# Designing a minibinder for a Clostridium NlpC/P60 protein

How can a small helical protein grip a surface that mixes aromatic rings with charges of both signs? This site on an NlpC/P60 domain-containing protein from Clostridium presents tyrosines and a proline on loops, alongside acidic and basic side chains. A binder must cover the rings while satisfying the polar groups around them.

Target sequence: MMKMPKKLMMFAVSFSTVLCITSAINFKTAFAATLPEKVLIINERTGLQLHMDANNNIGSWNDPKNTANQWILRPIGNYYNIINVKSNLQLHLDSSNNFRAYNDEQNTSNMWDIVSVGNDYYVIKNVRTGLQLHLTSTNKIGAYNDDQNKSNHWKLEDNLDAEVKVHDIDTPAVQQKQEDNRGQNVIDYAKNFLGTPYAYGGTTPRGFDCSGFTQYVYNNFGQTIGRTTYNQVNSGQAVSRDNLKPGDLVFTDPGHVGMYVGDNQMIHAPYPGAKIRIEGIWKFYAGRRIMN

Starting binder: MPLTPEDYRPSDSFLERLAKMSPEEKQKVFEAVKKQALALLQKLKDEGAPQEEIEAVLAALQELFSSPPFKEQREEAEKFMEELRREFGKR

This is the structural model for those sequences.
Amino acid sequence: MMKMPKKLMMFAVSFSTVLCITSAINFKTAFAATLPEKVLIINERTGLQLHMDANNNIGSWNDPKNTANQWILRPIGNYYNIINVKSNLQLHLDSSNNFRAYNDEQNTSNMWDIVSVGNDYYVIKNVRTGLQLHLTSTNKIGAYNDDQNKSNHWKLEDNLDAEVKVHDIDTPAVQQKQEDNRGQNVIDYAKNFLGTPYAYGGTTPRGFDCSGFTQYVYNNFGQTIGRTTYNQVNSGQAVSRDNLKPGDLVFTDPGHVGMYVGDNQMIHAPYPGAKIRIEGIWKFYAGRRIMN
Amino acid sequence: MPLTPEDYRPSDSFLERLAKMSPEEKQKVFEAVKKQALALLQKLKDEGAPQEEIEAVLAALQELFSSPPFKEQREEAEKFMEELRREFGKR
């Protein structure tokens, strides 16, 4: 019984507070296949967790407190997008059946059917291909169908309680550390483009200008900022120079932008003939926080 | 959406850094600007960009090449701009 009758819902409206709590509890406890929102994806055969490395390759690794091993299960119709917490990139199966990190919420290559196989294990099946997430004998990630294979069985563990238990120490330091991690994820991604040539008007990894670089990086994290520095200088929350955190936009003037990396430095696409690099902030006009 | 002339204008930070560069560094930047300007204009033409956007790039380049930091490149820049306007400018 998934759907509540209209008459039952009408009776419940008069007890809105209790009904909302009860309804939330009922949805969480009444559905045997209710999946946690944020999970470790743990292989039955090996205990290794699905992992995205610093180069955005999909692999396996045992580090449950690493946000690169943590995934968000976002419902989309009867399926899920599976989103890496560190990179904010989706698990994707390309046209050659290789696992990639790529954002496209409406692409069936990014949609996953999570089907119980009992004992709290699941197969994770690509909607486009029907192929299952598989851990090879050499602990690589591949696409392979075998409902009976423990290498295709994954436990979806809400083991993020270890970091939530740190949140039970409800202090500004804990909140600050989590905010730093989000901005640091932006910077870790941005560093993949060190050495990329500056290109006047550039918006892609073939070459960026200053605001094209910041825009490209933040788009990867689902944050739309404007194309130009004049758009971006008004984005997000204003931040003073003394309160800059990793990931904050730094403007040296209204026409030039980079991203704060810490230690009074920014990563940016400097000017024609230069390459994306990290250097000291020589002038401060404005700071903007895009991701909290 | 096409970028406007303001969107292509060199930043004050770029002009200030350029002014402090050695003659050798300025020449390298000047050569990079010419190469990238040609590539950008060719790309815009091939993609069928509005002529207004092409003119915005040309105007921004003219402003940059006329700026004080490029004083020693001015003759070469003027010849280059004549070539760009011939190839990409309005008729």

All structures and binding effects here come from computation, not experiment. Binder residues are numbered 1 to 91, and every higher number belongs to the target. Each mutant is compared with the working design, the best one so far.

## 1. E6Q and D12S

Binder loop residue E6 rests on target Y230, and D12, in helix 1, lies against target D253. How does the mutant bind compared with the starting design?

Prediction: More tightly. Q6 still rests on Y230, while S12 only grazes D253 and K283. Removing an acid beside D253 may relieve repulsion, though either mutation could be responsible. Both are carried forward.

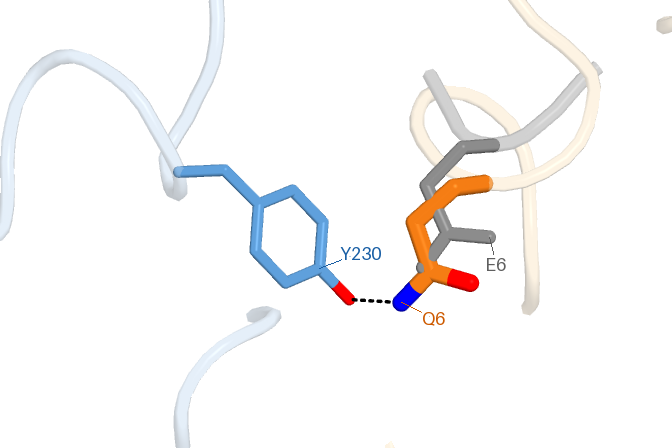
E6Q near Y230, with the old side chain gray, the new one orange and target residues blue. Here and below, any dashes link polar atoms that lie close in one sampled model; some don't hold up in repeat predictions, and the text doesn't count them.

## 2. L3H and A32L

Loop residue L3 brushes R227 and T228, and A32, in helix 2, sits against P272. Do these mutations improve or worsen binding?

Prediction: They worsen it greatly. The mutant has no reliable pose; leucine may be too bulky beside P272.

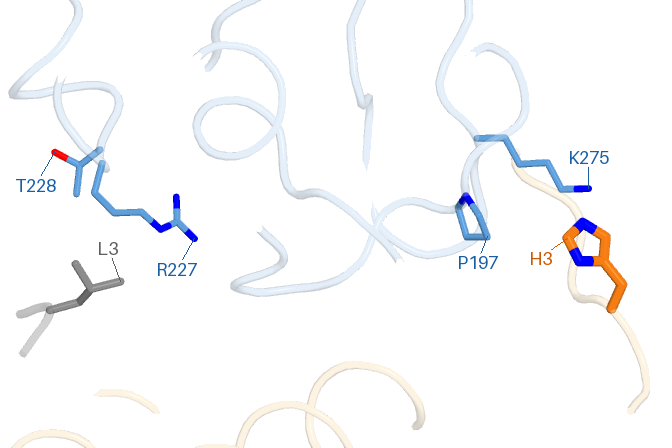
L3H overlaid on the earlier pose, near R227 and T228.

## 3. F14I and Q36H

F14, in helix 1, contacts Y271 and P272. Q36, in helix 2, touches P272 and hydrogen-bonds to the backbone of Y198 and Y200. Is this pair harmful or helpful?

Prediction: Very harmful, apparently. The binding arrangement becomes uncertain, perhaps because an aromatic ring and a flexible amide are lost together.

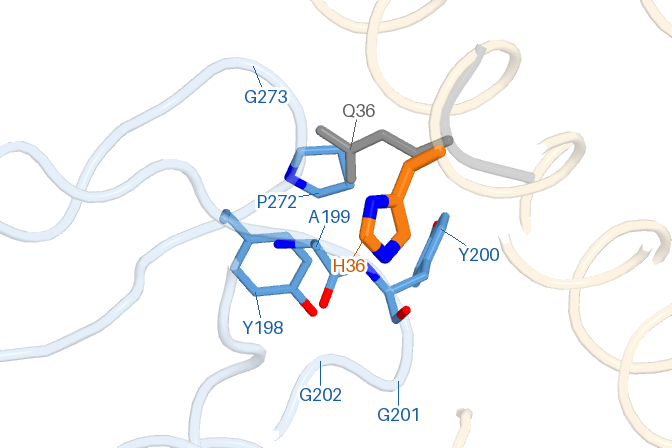
Q36H overlaid on the earlier pose, near Y198, Y200 and P272.

## 4. P5E and S12L

Loop residue P5 has no lasting target contact, and S12 grazes D253 and K283. Would these mutations hurt binding?

Prediction: No, they should help. E5 also stays clear of the target, but L12 packs against D253 and binder R17 gains contact with Y271. The added packing may explain the gain. Both mutations join the working design.

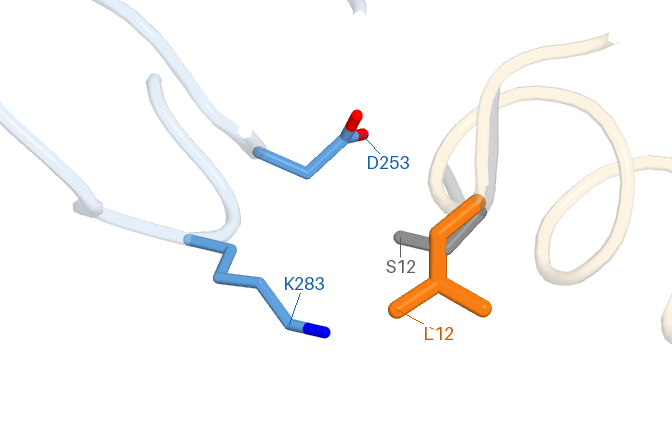
S12L near D253 and K283.

## 5. L12Q and V29S

L12 lies against D253, and V29, in helix 2, against Y271. Is this mutant a stronger binder?

Prediction: No, it is far weaker. No dependable pose emerges. Serine probably covers the Y271 ring poorly, though Q12 may share the blame.

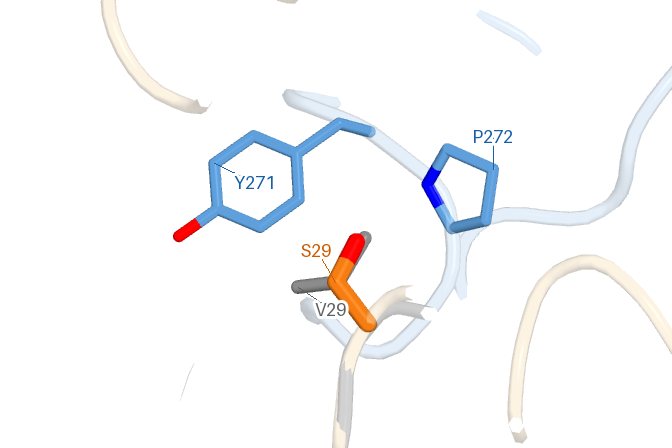
V29S overlaid on the earlier pose, near Y271 and P272.

## 6. Q6E and A60S

Q6 rests on Y230, and A60, in helix 3, just reaches Y200. Is binding preserved?

Prediction: No, it is reduced. E6 keeps the Y230 contact and S60 adds a hydrogen bond to Y200, so the contacts do not explain the loss. The returning charge at position 6 is one suspect.

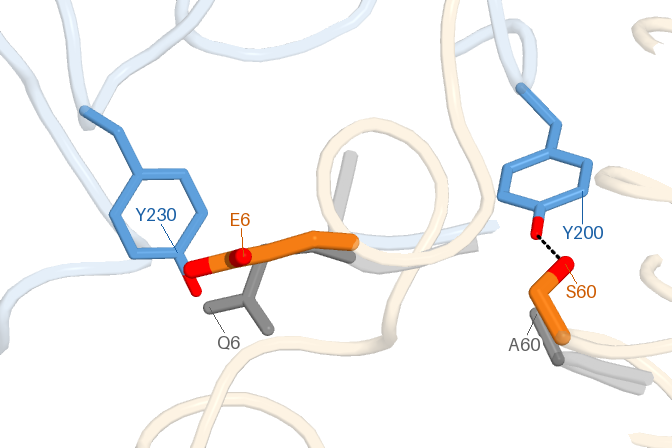
Q6E and A60S with Y230 and Y200.

## 7. S11I and V29I

Loop residue S11 nestles against G255, and V29 against Y271. How does this mutant compare with the working design?

Prediction: It binds far more weakly. Its placement is unreliable. Both side chains grow, suggesting that at least one of these spots is short of room.

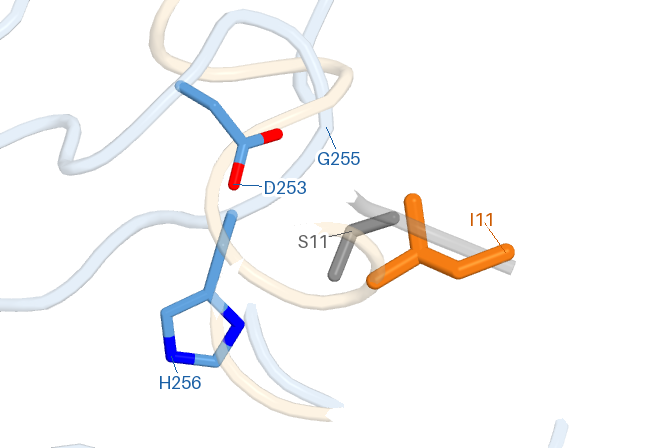
S11I overlaid on the earlier pose, near D253, G255 and H256.

## 8. P10F and L12S

Loop residue P10 makes no consistent target contact, while L12 leans on D253. Does binding improve or worsen?

Prediction: It improves greatly. F10 packs against Y200 and P272, binder L61 gains contact with Y200, and S12 only skims D253. Since position 12 merely returns to serine, the new ring is the likely source, burying nonpolar surface. This becomes the working design.

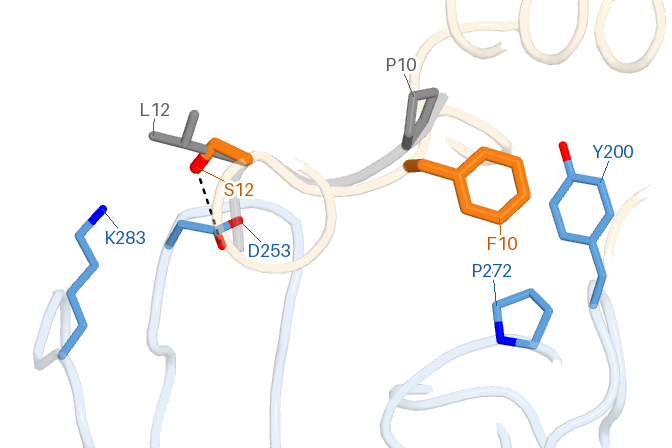
P10F and L12S with Y200, P272, D253 and K283.

## 9. Q6E and S12Q

Q6 contacts Y230, and S12 skims D253. Are these mutations harmful or helpful?

Prediction: Apparently very harmful. The pose is unresolved. Each of these new residues has appeared in an earlier losing mutant, so both are suspect.

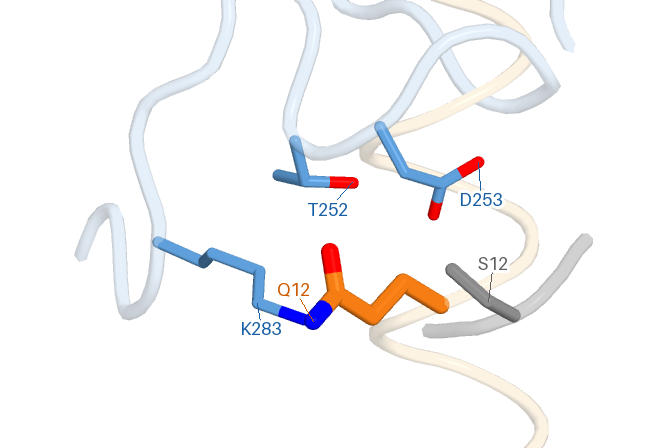
S12Q overlaid on the earlier pose, near T252, D253 and K283.

## 10. D7Q and V33Y

Loop residue D7 touches T228, and V33, in helix 2, touches P272. Would this pair hurt binding?

Prediction: Yes, badly. Q7 reaches R227 as well as T228, and Y33 stays on P272, but F10 loses P272 and L3 loses R227. The large tyrosine may crowd F10 aside.

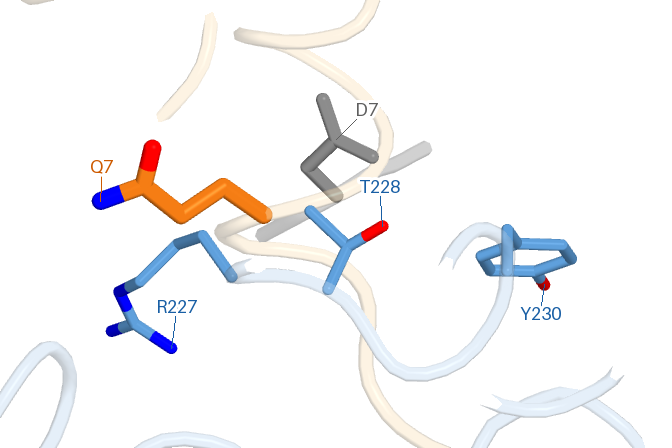
D7Q near R227, T228 and Y230.

## 11. D7Q and F10L

D7 touches T228, while F10 spans Y200 and P272. Does this mutant bind more strongly?

Prediction: No, much more weakly. No trustworthy pose is found. Leucine may be a poor substitute for the ring, or removing an acid near R227 may be costly.

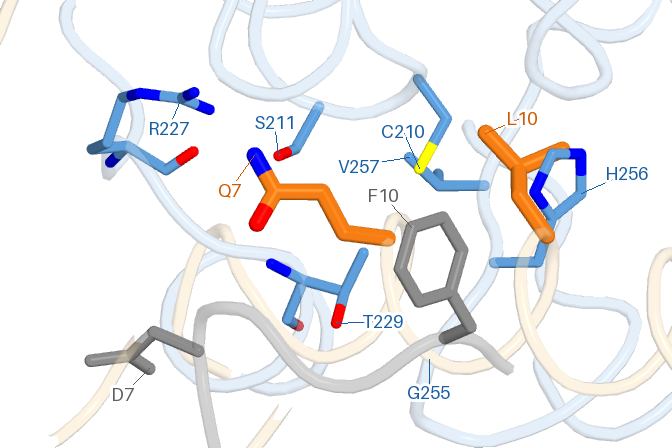
D7Q and F10L overlaid on the earlier pose, with R227, G255 and H256.

## 12. Y8H and Q36S

Loop residue Y8 packs on Y200 and makes a backbone hydrogen bond to it. Q36 bonds to the Y198 and Y200 backbone and touches P272. Is binding preserved?

Prediction: Yes, essentially. H8 and S36 keep their hydrogen bonds to Y200 but shed their other contacts, and L3 leaves R227. The surviving bonds may be what matters most here. With no gain, the working design stands.

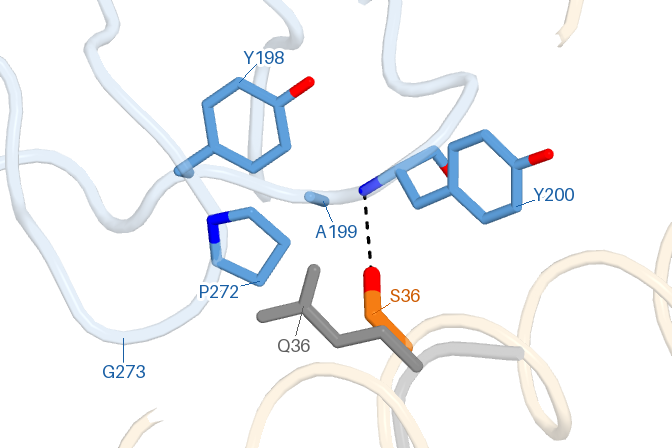
Q36S near Y198, Y200 and P272.

## 13. L3E and F10L

L3 lies against R227, and F10 against Y200 and P272. How does the mutant's binding compare?

Prediction: It is far weaker. E3 forms no lasting contact, despite its charge complementing R227. L10 keeps both partners, but Q6 loses Y230 and Y8 stops packing on Y200, suggesting that the loop shifts.

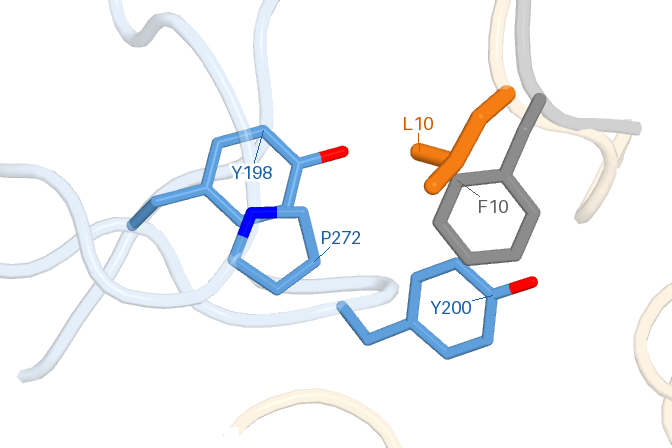
F10L near Y198, Y200 and P272.

## 14. Q6K and Q36A

Q6 rests on Y230, and Q36 links to the Y198 and Y200 backbone beside P272. Do these mutations improve or worsen binding?

Prediction: They worsen it. K6 keeps Y230 and A36 keeps P272, but the hydrogen bonds from position 36 vanish. Serine retained the bond to Y200, so its loss may matter, as may the charge on K6.

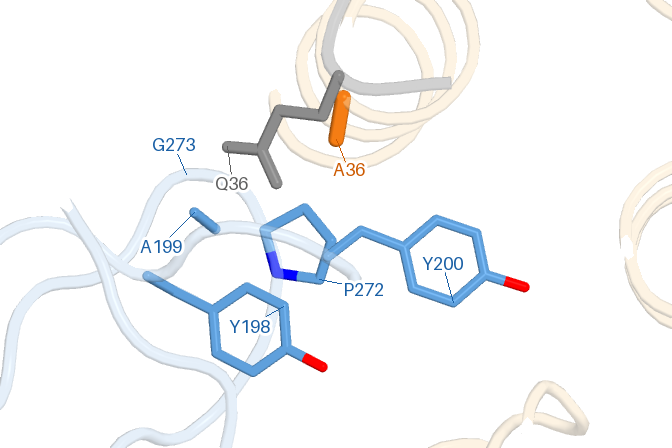
Q36A near Y198, Y200 and P272.

## 15. Y8F and L61F

Y8 packs on and hydrogen-bonds to Y200, which L61 also touches from helix 3. Is this pair harmful or helpful?

Prediction: Strongly harmful, it seems. Both phenylalanines keep those contacts, although L3 loses R227. The contacts do little to explain so large a drop.

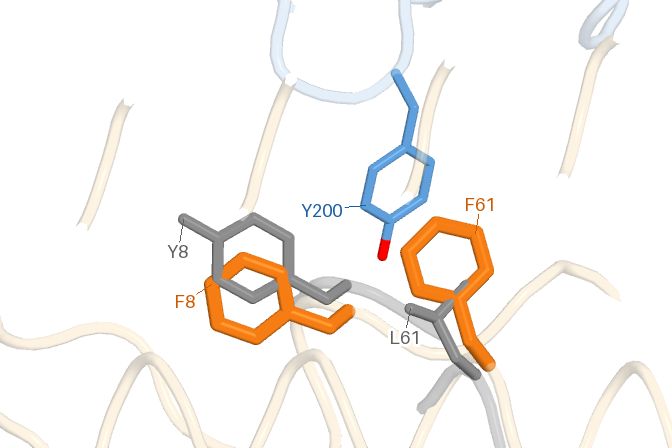
Y8F and L61F around Y200.

## 16. L3Y and R17W

L3 touches R227. R17, in helix 1, forms a salt bridge with E279 and packs on W282, but sits near the like-charged R277. Would these mutations hurt?

Prediction: No, probably no real effect. Y3 touches R227 and T228, and W17 contacts H256, H268, P270, Y271 and W282. Binder S12 gains a hydrogen bond to K283, while L61 leaves Y200. New packing and less repulsion may offset the lost salt bridge. Neither mutation is kept.

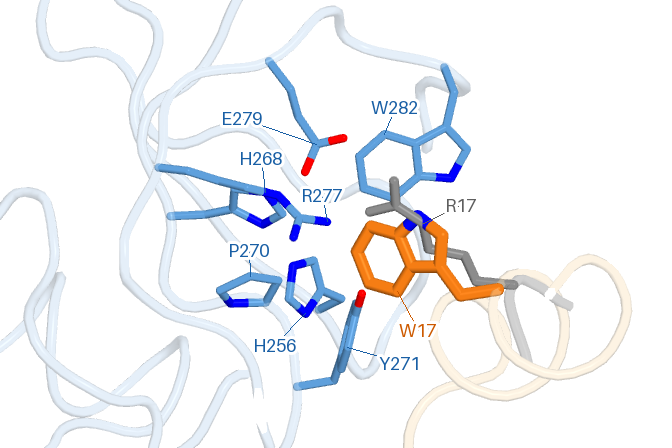
R17W among H256, H268, Y271, R277, E279 and W282.

## 17. F10L and V29W

F10 covers Y200 and P272, and V29 meets Y271. Is this mutant a stronger binder?

Prediction: No, it is much weaker. It cannot be placed with confidence. Tryptophan may overfill the space by Y271, and every mutant carrying F10L fares badly, though always with another mutation present.

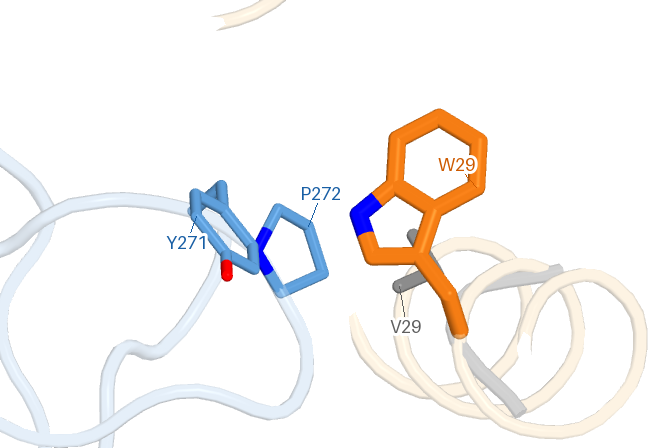
V29W overlaid on the earlier pose, near Y271 and P272.

## What this target wants

The best design is mutant 8, which differs from the start by P5E, E6Q, P10F and D12S. It is predicted to bind far better, with a confidently modelled interface.

Final binder: MPLTEQDYRFSSSFLERLAKMSPEEKQKVFEAVKKQALALLQKLKDEGAPQEEIEAVLAALQELFSSPPFKEQREEAEKFMEELRREFGKR

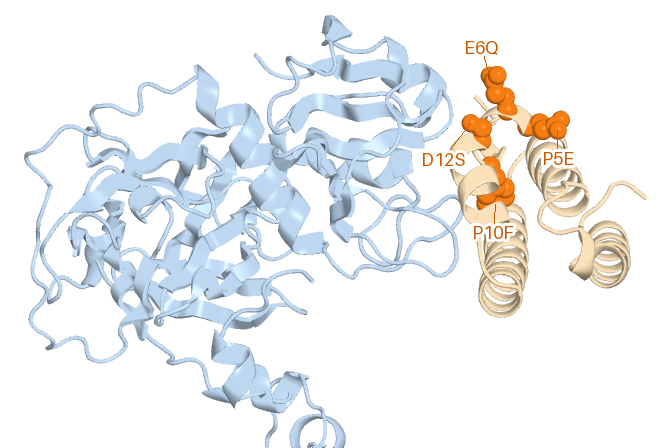
The final complex, target pale blue and binder pale orange, with side chains that differ from the start as orange spheres.

The predictions favor nonpolar cover for target Y200, Y271 and P272: phenylalanine at binder position 10, supported by F14, L40, L61 and the compact V29, A32 and V33. They also favor hydrogen bonds to Y200 from the backbone at position 8 and from a polar side chain, glutamine or serine, at 36.

Elsewhere they favor neutral glutamine at 6, a small residue at 11, and serine or leucine at 12. In the modelled complex, S13 hydrogen-bonds to T252 and D253, and E16 pairs with K283, though neither binder position is varied. Position 17 appears to accept either arginine or tryptophan.

The predictions disfavor extra bulk at 11, 29, 32, 33 and 61, charge at 6, leucine at 10, and aspartate or glutamine at 12. Because mutations come in pairs, each of these preferences remains an inference.